# A nanobody against a ferritin-like diiron protein

The target was a ferritin-like diiron domain-containing protein from unclassified Caudoviricetes.

Target sequence: MTIIREYVDRIAEEIQDAKHYAEQYVEYKARGNINWANRYKEMAGDELKHATYLHDMASQQIEELGKVFQPTEEMREKWERSHKEYVEKAAWVRVMMGM

Starting nanobody, numbered sequentially like the target: EVQLVESGGGLVQPGGSLRLSCAASGRTSSIAITGWFRQAPGQEREFVALISLSSGRTDYSDSAKGRFTISRDNAKNTVYLQMNSLKPEDTGVYFCAADLYVFYSELYWGQGTQVTVSS

Modelled complex:
Amino acid sequence: MTIIREYVDRIAEEIQDAKHYAEQYVEYKARGNINWANRYKEMAGDELKHATYLHDMASQQIEELGKVFQPTEEMREKWERSHKEYVEKAAWVRVMMGM
Amino acid sequence: EVQLVESGGGLVQPGGSLRLSCAASGRTSSIAITGWFRQAPGQEREFVALISLSSGRTDYSDSAKGRFTISRDNAKNTVYLQMNSLKPEDTGVYFCAADLYVFYSELYWGQGTQVTVSS
């Protein structure tokens, strides 16, 4: 089953993009370039929204899969690690942007 | 609900040091990330540093790197900002902020502590 792997990889990509854009927001804001800073803040927010959608979709599909098959311990642990990493990184980005 | 209280601000000469504390109370086990911000008169708040309370990983603004160190004491629900080699440009009100282990929380903010770097 590759569905969990695909979601984990995509969520990680979106969150990393959000972090990169948040770093650019901080840099341009510190330089006084408010127009560019605001654009990066919007881009970071968009990537966070994408990651949230993917996380919600993955959670729903994992729950439905559990109705048909018992997940292996490996599958459960991989998803739990991905969930904790997503939550922490999203908080990291929100703090960085002062949101 | 979480409450944050900053302390440790004051007047210091250029080149000096200060250690700020951010004491958290309430549902402190829910805090994921704590950060420090500062605000100079007439300026917007700017990011200084953040720390993950679970992993201890940190990040810093360019202006803080090499001079400031953020750290945590989870047993005391306190996050610190050690500020060394202070410059007049570091003058401002320093705020701590926290985000929780939830998807859509707003940040919790302290009331701030004044740091003044002047000869």

All structures and binding effects here came from computation, not measurement.

## CDR3 and its CDR1 neighbours

Candidate 1 carried Tyr101→Phe in the nanobody's CDR3, where the tyrosine had rested against target Val87. Predicted affinity was essentially unchanged, so the starting design remained the template, the running best from which each candidate was made. Phe101 held no steady contact, suggesting that the Val87 contact had contributed little.

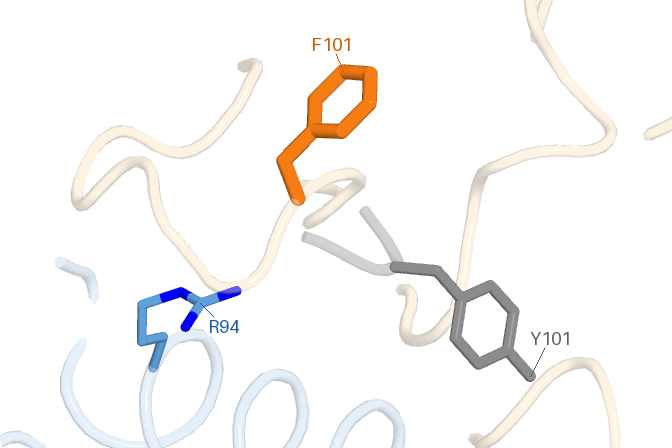
Tyr101→Phe with target Arg94, the old binder overlaid on the new pose (in close-ups, old side chains are gray, new ones orange and target residues blue). Only one of the repeated predictions is pictured each time, with dashes for its possible hydrogen bonds; the text goes by what most predictions agree on, which may be fewer bonds.

Candidate 2 combined Ala32→Pro in CDR1 with Phe103→Pro in CDR3. Ala32 had grazed target Ala91, while Phe103 had packed against target His55 and Tyr86. This was a better predicted binder and became the template. Pro32 settled onto Ala91, Pro103 made only light contacts, and the backbone of binder Ser105 gained a hydrogen bond to target Arg94. Either proline may have helped by stiffening its loop.

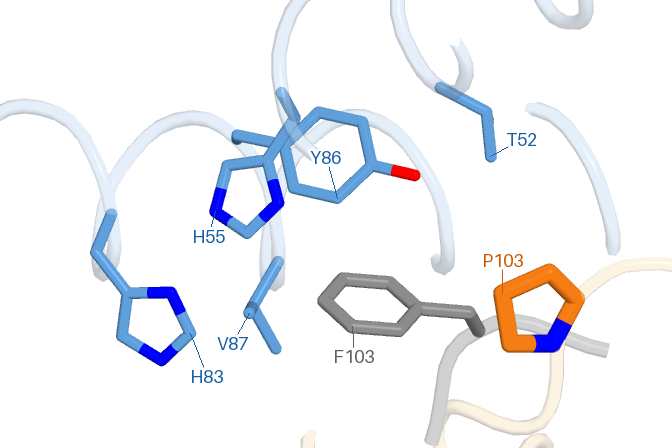
Phe103→Pro with target Thr52, His55, His83, Tyr86 and Val87.

Candidate 3 introduced Ser105→Lys and Leu107→Trp. Ser105 had made that backbone bond, and Leu107 had lain against target Arg94, Val95, Gly98 and Met99. The pair was expected to reduce affinity sharply and was dropped. No reliable pose emerged; lysine may have been repelled by Arg94, or tryptophan may have been too bulky.

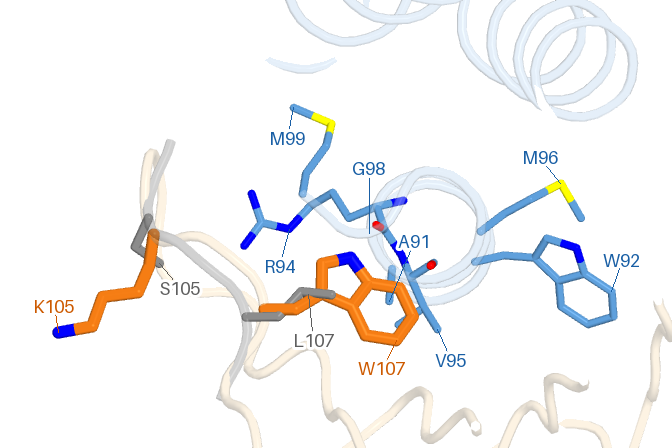
Ser105→Lys and Leu107→Trp, overlaid on the earlier pose, with target Arg94, Val95, Gly98 and Met99.

## CDR2 and the helix around target Trp92

Candidate 4 paired Ser54→Tyr in CDR2 with Ser105→Gly. The serines had hydrogen-bonded to target Glu88 and Arg94, respectively. Together the mutations were expected to enhance affinity, and both were kept. Tyr54 packed on target Val87, while Gly105 only brushed Arg94. Added nonpolar contact or a freer CDR3 backbone could have been responsible.

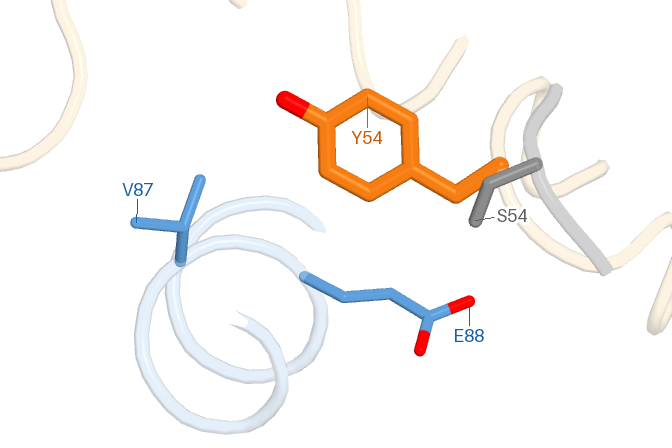
Ser54→Tyr with target Val87 and Glu88.

Candidate 5 made the single mutation Ile33→Val, at a CDR1 position touching target Ala91, Trp92 and Val95. A better predicted binder resulted and took over as the template. Valine kept the same partners, and binder Ser52 now reached Trp92. Removing one carbon probably let the surfaces fit more closely.

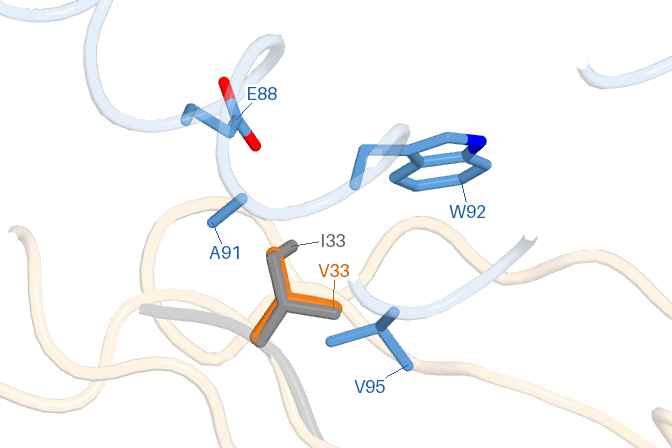
Ile33→Val with target Glu88, Ala91, Trp92 and Val95.

In candidate 6, Val33→Lys accompanied Tyr101→Phe. Val33 had occupied that same nonpolar patch, and Tyr101 by then lay against target His83, Tyr86 and Val87. The candidate was a much poorer predicted binder and was set aside. It found no dependable pose. Burying lysine's charge was the likelier cause, since Phe101 alone had been neutral, though on an earlier template.

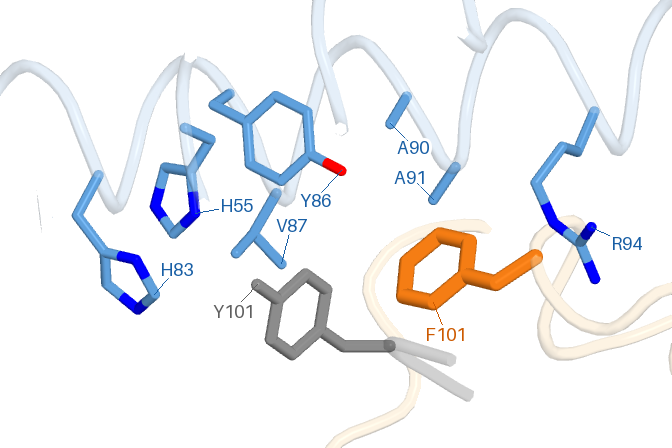
Tyr101→Phe, overlaid on the earlier pose, with target His83, Tyr86 and Val87.

Candidate 7 brought Arg57→Ser in CDR2 and Asp99→Leu in CDR3. Arg57 had leaned on target Trp92; Asp99 had touched target Ala91 and formed a salt bridge with Arg94. The pair was expected to enhance affinity and entered the template. Ser57 still met Trp92, Leu99 packed on Ala91 and Arg94, and binder Val102 gained contacts with target Val87 and Ala91. Nonpolar packing may have outweighed the lost salt bridge, although neither mutation was tried alone.

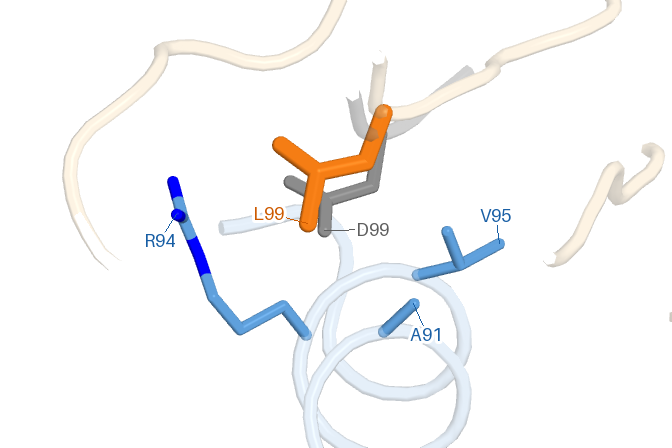
Asp99→Leu with target Ala91, Arg94 and Val95.

Candidate 8 changed CDR2 through Leu50→Glu and Thr58→Lys. Leu50 had covered target Trp92, Val95 and Met96, whereas Thr58 had only skimmed Trp92. These mutations were expected to reduce affinity greatly and were discarded. No convincing pose was found, plausibly because glutamate is costly to bury against hydrophobic side chains.

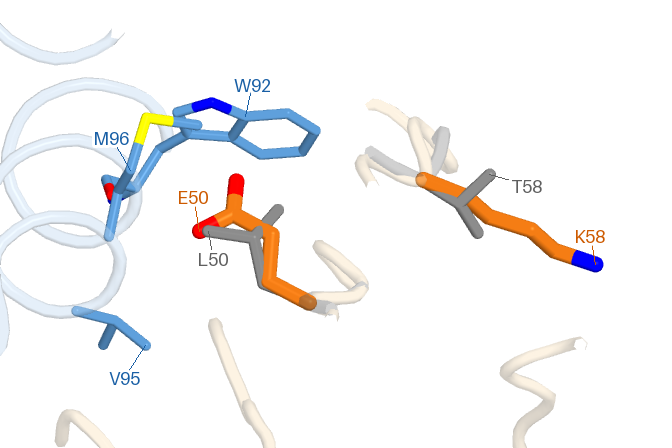
Leu50→Glu and Thr58→Lys, overlaid on the earlier pose, with target Trp92, Val95 and Met96.

## Around target Val87 and Glu88

Candidate 9 carried Pro32→Ala and Val102→Asp, replacing two residues that had each packed on target Val87 and Ala91. It was a far poorer predicted binder, so the template stood. Both replacements made only glancing contacts, and binder Tyr54 lost its hold on Val87. A smaller residue and a charged one probably left this patch poorly covered.

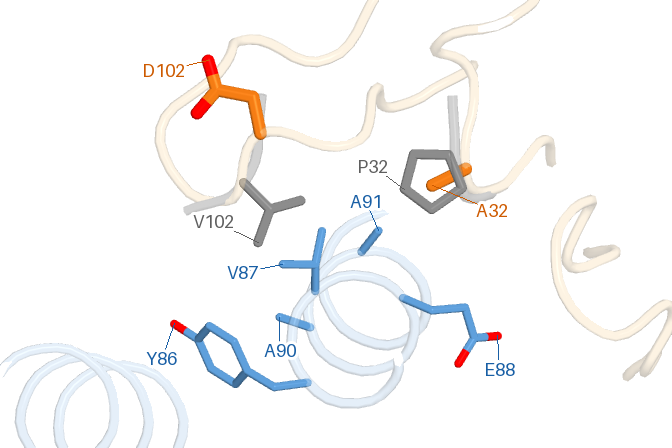
Pro32→Ala and Val102→Asp with target Tyr86, Val87, Glu88 and Ala91.

Candidate 10 tested Ser52→His alone. This CDR2 serine had hydrogen-bonded to target Glu88 while fitting against it and Trp92. The mutation was expected to reduce affinity severely and was not kept. The model gave no trustworthy pose, which suggested too little room for a ring.

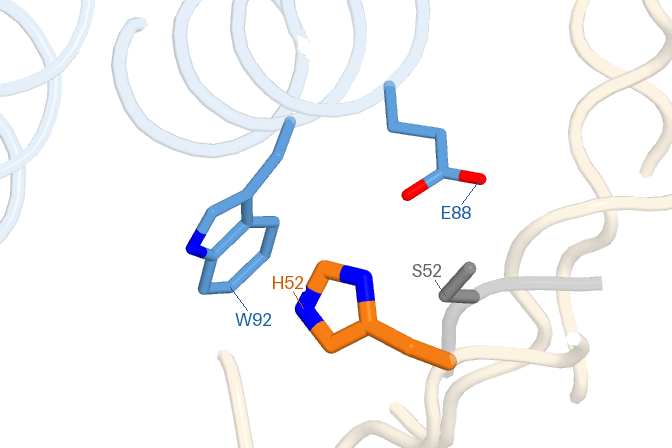
Ser52→His with target Glu88 and Trp92.

In candidate 11, Tyr54→Gln replaced a ring lying across target Lys84, Val87 and Glu88. It was neither a better nor a poorer predicted binder, and the template kept tyrosine. Glutamine touched only Glu88, so the ring's wider contacts appeared dispensable.

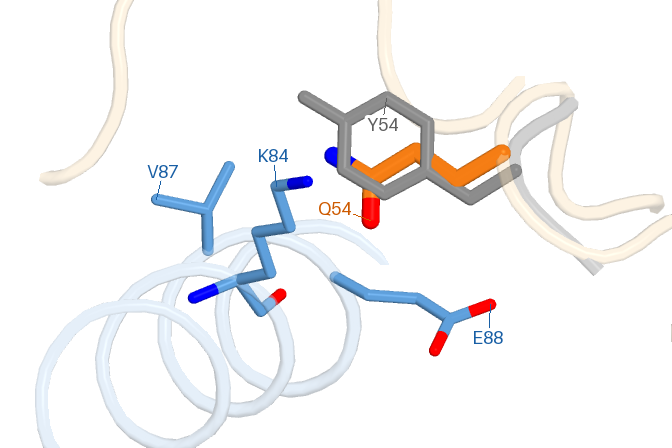
Tyr54→Gln with target Lys84, Val87 and Glu88.

Candidate 12 carried Ser55→Lys, at another CDR2 serine hydrogen-bonded to target Glu88. Expected affinity stayed about level, and the serine was retained. Lysine packed on Glu88 and formed a salt bridge with target Glu85, but also approached target Lys89. That repulsion and the lost hydrogen bond may have offset the gain.

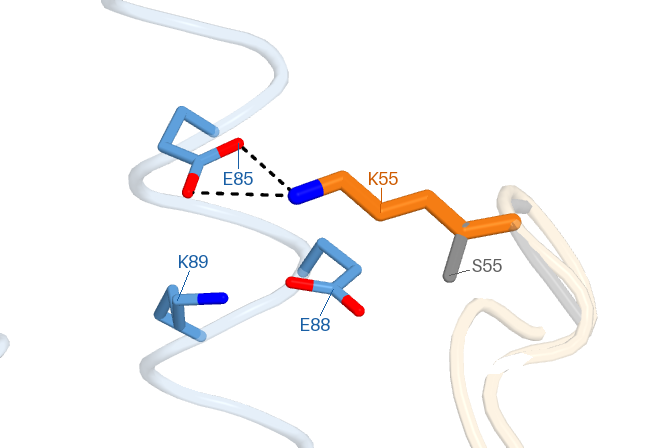
Ser55→Lys with target Glu85, Glu88 and Lys89.

## CDR3 beside target Arg94

Candidate 13 combined Gly105→Asn with Glu106→Lys. The Gly105 backbone had by then hydrogen-bonded to target Arg94, which Glu106 touched lightly. This much poorer predicted binder was not carried forward. The pose shifted, Asn105 packed on Arg94 without the hydrogen bond, and Lys106 had no stable partner. A larger residue at 105 or a positive charge near the arginine may have displaced the loop.

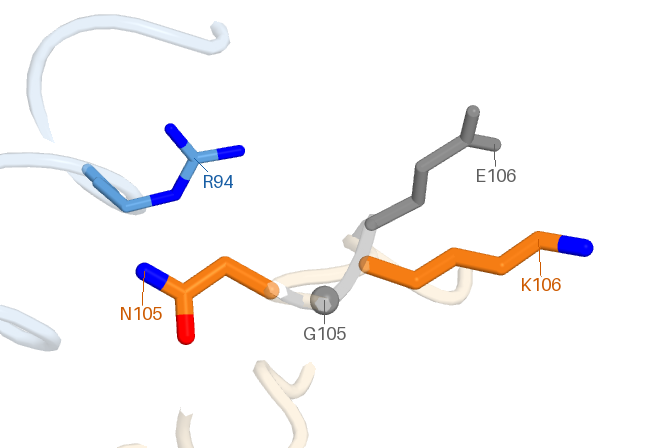
Gly105→Asn and Glu106→Lys with target Arg94.

Candidate 14 introduced Gly105→Val and Leu107→Met. Gly105 had made the same backbone bond, and Leu107 had rested on target Gly98 and Met99. The pair was expected to reduce affinity steeply, leaving the template in place. Val105 kept the bond and reached target Val87, Ala90 and Ala91, but Met107 made only faint contacts. The nanobody shifted, separating its Val33 from target Val95 and its Phe37 from Gly98, so the new packing seemed to come at the expense of established contacts.

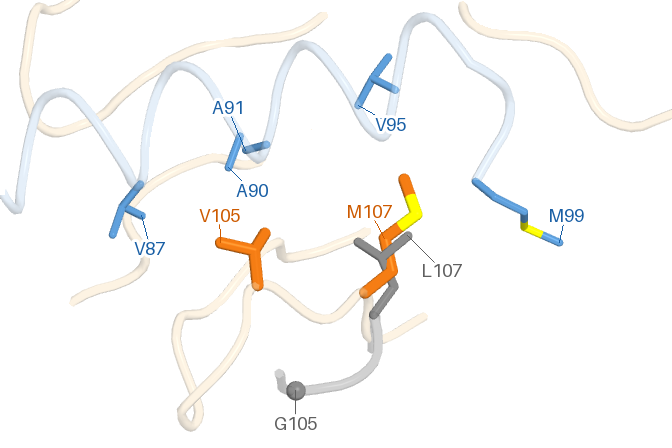
Gly105→Val and Leu107→Met, the old binder overlaid on the new pose, with target Val87, Ala90, Ala91, Val95 and Met99.

## The centre of the helix face

Candidate 15 joined Pro32→Ala to Ser52→Ile. Pro32 had touched target Val87 and Ala91, and Ser52 had sat against target Glu88 and Trp92. The result was a far poorer predicted binder and was dropped. No credible pose formed. Isoleucine could not supply serine's hydrogen bond to Glu88 and may have crowded the site, though losing proline could also have mattered.

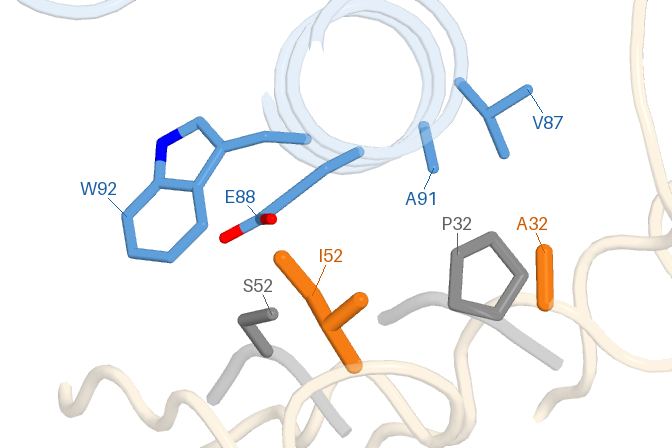
Pro32→Ala and Ser52→Ile with target Val87, Glu88, Ala91 and Trp92.

Candidate 16 carried Val33→Pro and Leu50→Gly, whose original side chains had together covered target Ala91, Trp92, Val95 and Met96. The mutations were expected to reduce affinity drastically, and neither was kept. The nanobody adopted a different pose, with neither position in steady contact, probably because its hydrophobic centre had been stripped away.

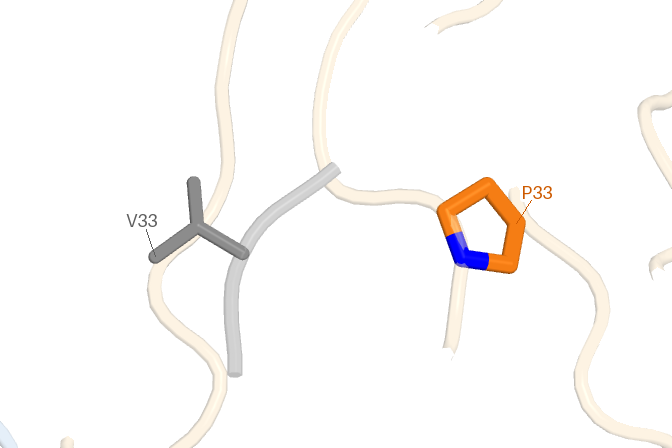
Val33→Pro, with the old binder overlaid on the new pose.

Candidate 17 paired Ser52→Arg with Leu99→Phe. Ser52 had hydrogen-bonded to target Glu88, and Leu99 had packed on target Ala91 and Arg94. It was a much poorer predicted binder, and the template was unchanged. Arg52 touched Glu88 without forming a salt bridge, while Phe99 met target Ala91, Val95 and Met99. The pose shifted and binder Val33 lost Trp92 and Val95, suggesting that one or both replacements were too large.

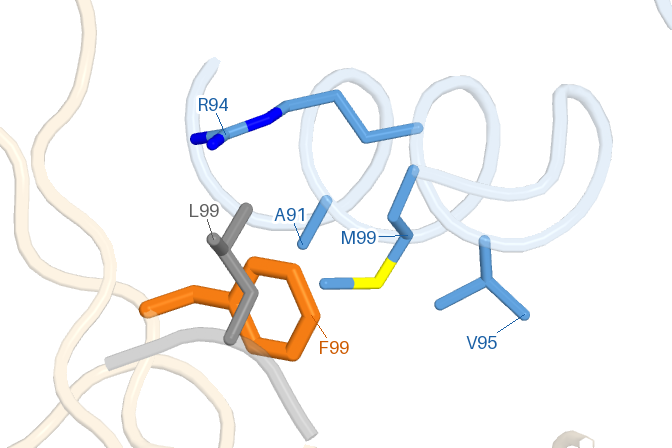
Leu99→Phe with target Ala91, Arg94, Val95 and Met99.

## What the predictions favor

Candidate 7 was the best design overall, a far better predicted binder than the start, with a confidently modelled interface. It carried Ala32→Pro, Ile33→Val, Ser54→Tyr, Arg57→Ser, Asp99→Leu, Phe103→Pro and Ser105→Gly.

Final sequence: EVQLVESGGGLVQPGGSLRLSCAASGRTSSIPVTGWFRQAPGQEREFVALISLYSGSTDYSDSAKGRFTISRDNAKNTVYLQMNSLKPEDTGVYFCAALLYVPYGELYWGQGTQVTVSS

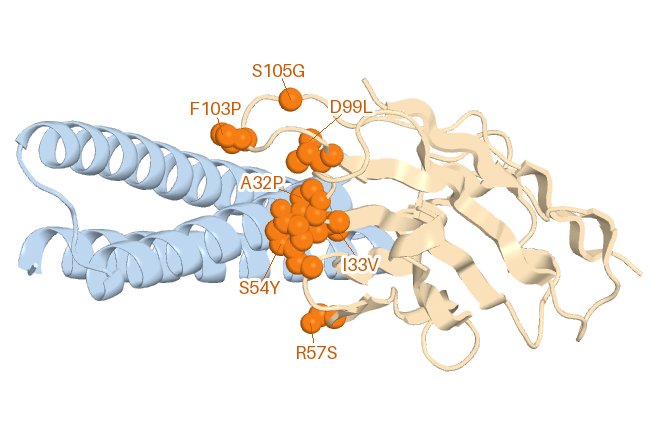
The whole final complex, with the target pale blue, the binder pale orange and side chains that differ from the start as orange spheres.

The predictions favored compact nonpolar side chains over target Val87, Ala91, Trp92, Val95 and Met96, supplied by binder Pro32, Val33, Leu50, Leu99 and Val102. Of the gains, only valine at 33 was isolated. Binder Phe37, Phe47, Leu107 and Trp109 extended this cover across target Val26 and the chain's end, while binder Glu44 paired with target Lys29.

At the polar sites, the models favored a small hydrogen-bonding serine at binder position 52 for target Glu88, and backbone bonds from binder Pro103 and Gly105 to target Arg94. Binder positions 54 and 55 tolerated other polar residues.

The changes to avoid were larger side chains at binder position 52 and, on the evidence of paired mutations only, charge at 33, 50 or 102, loss of Pro32 or Leu107, and anything larger than serine at 105.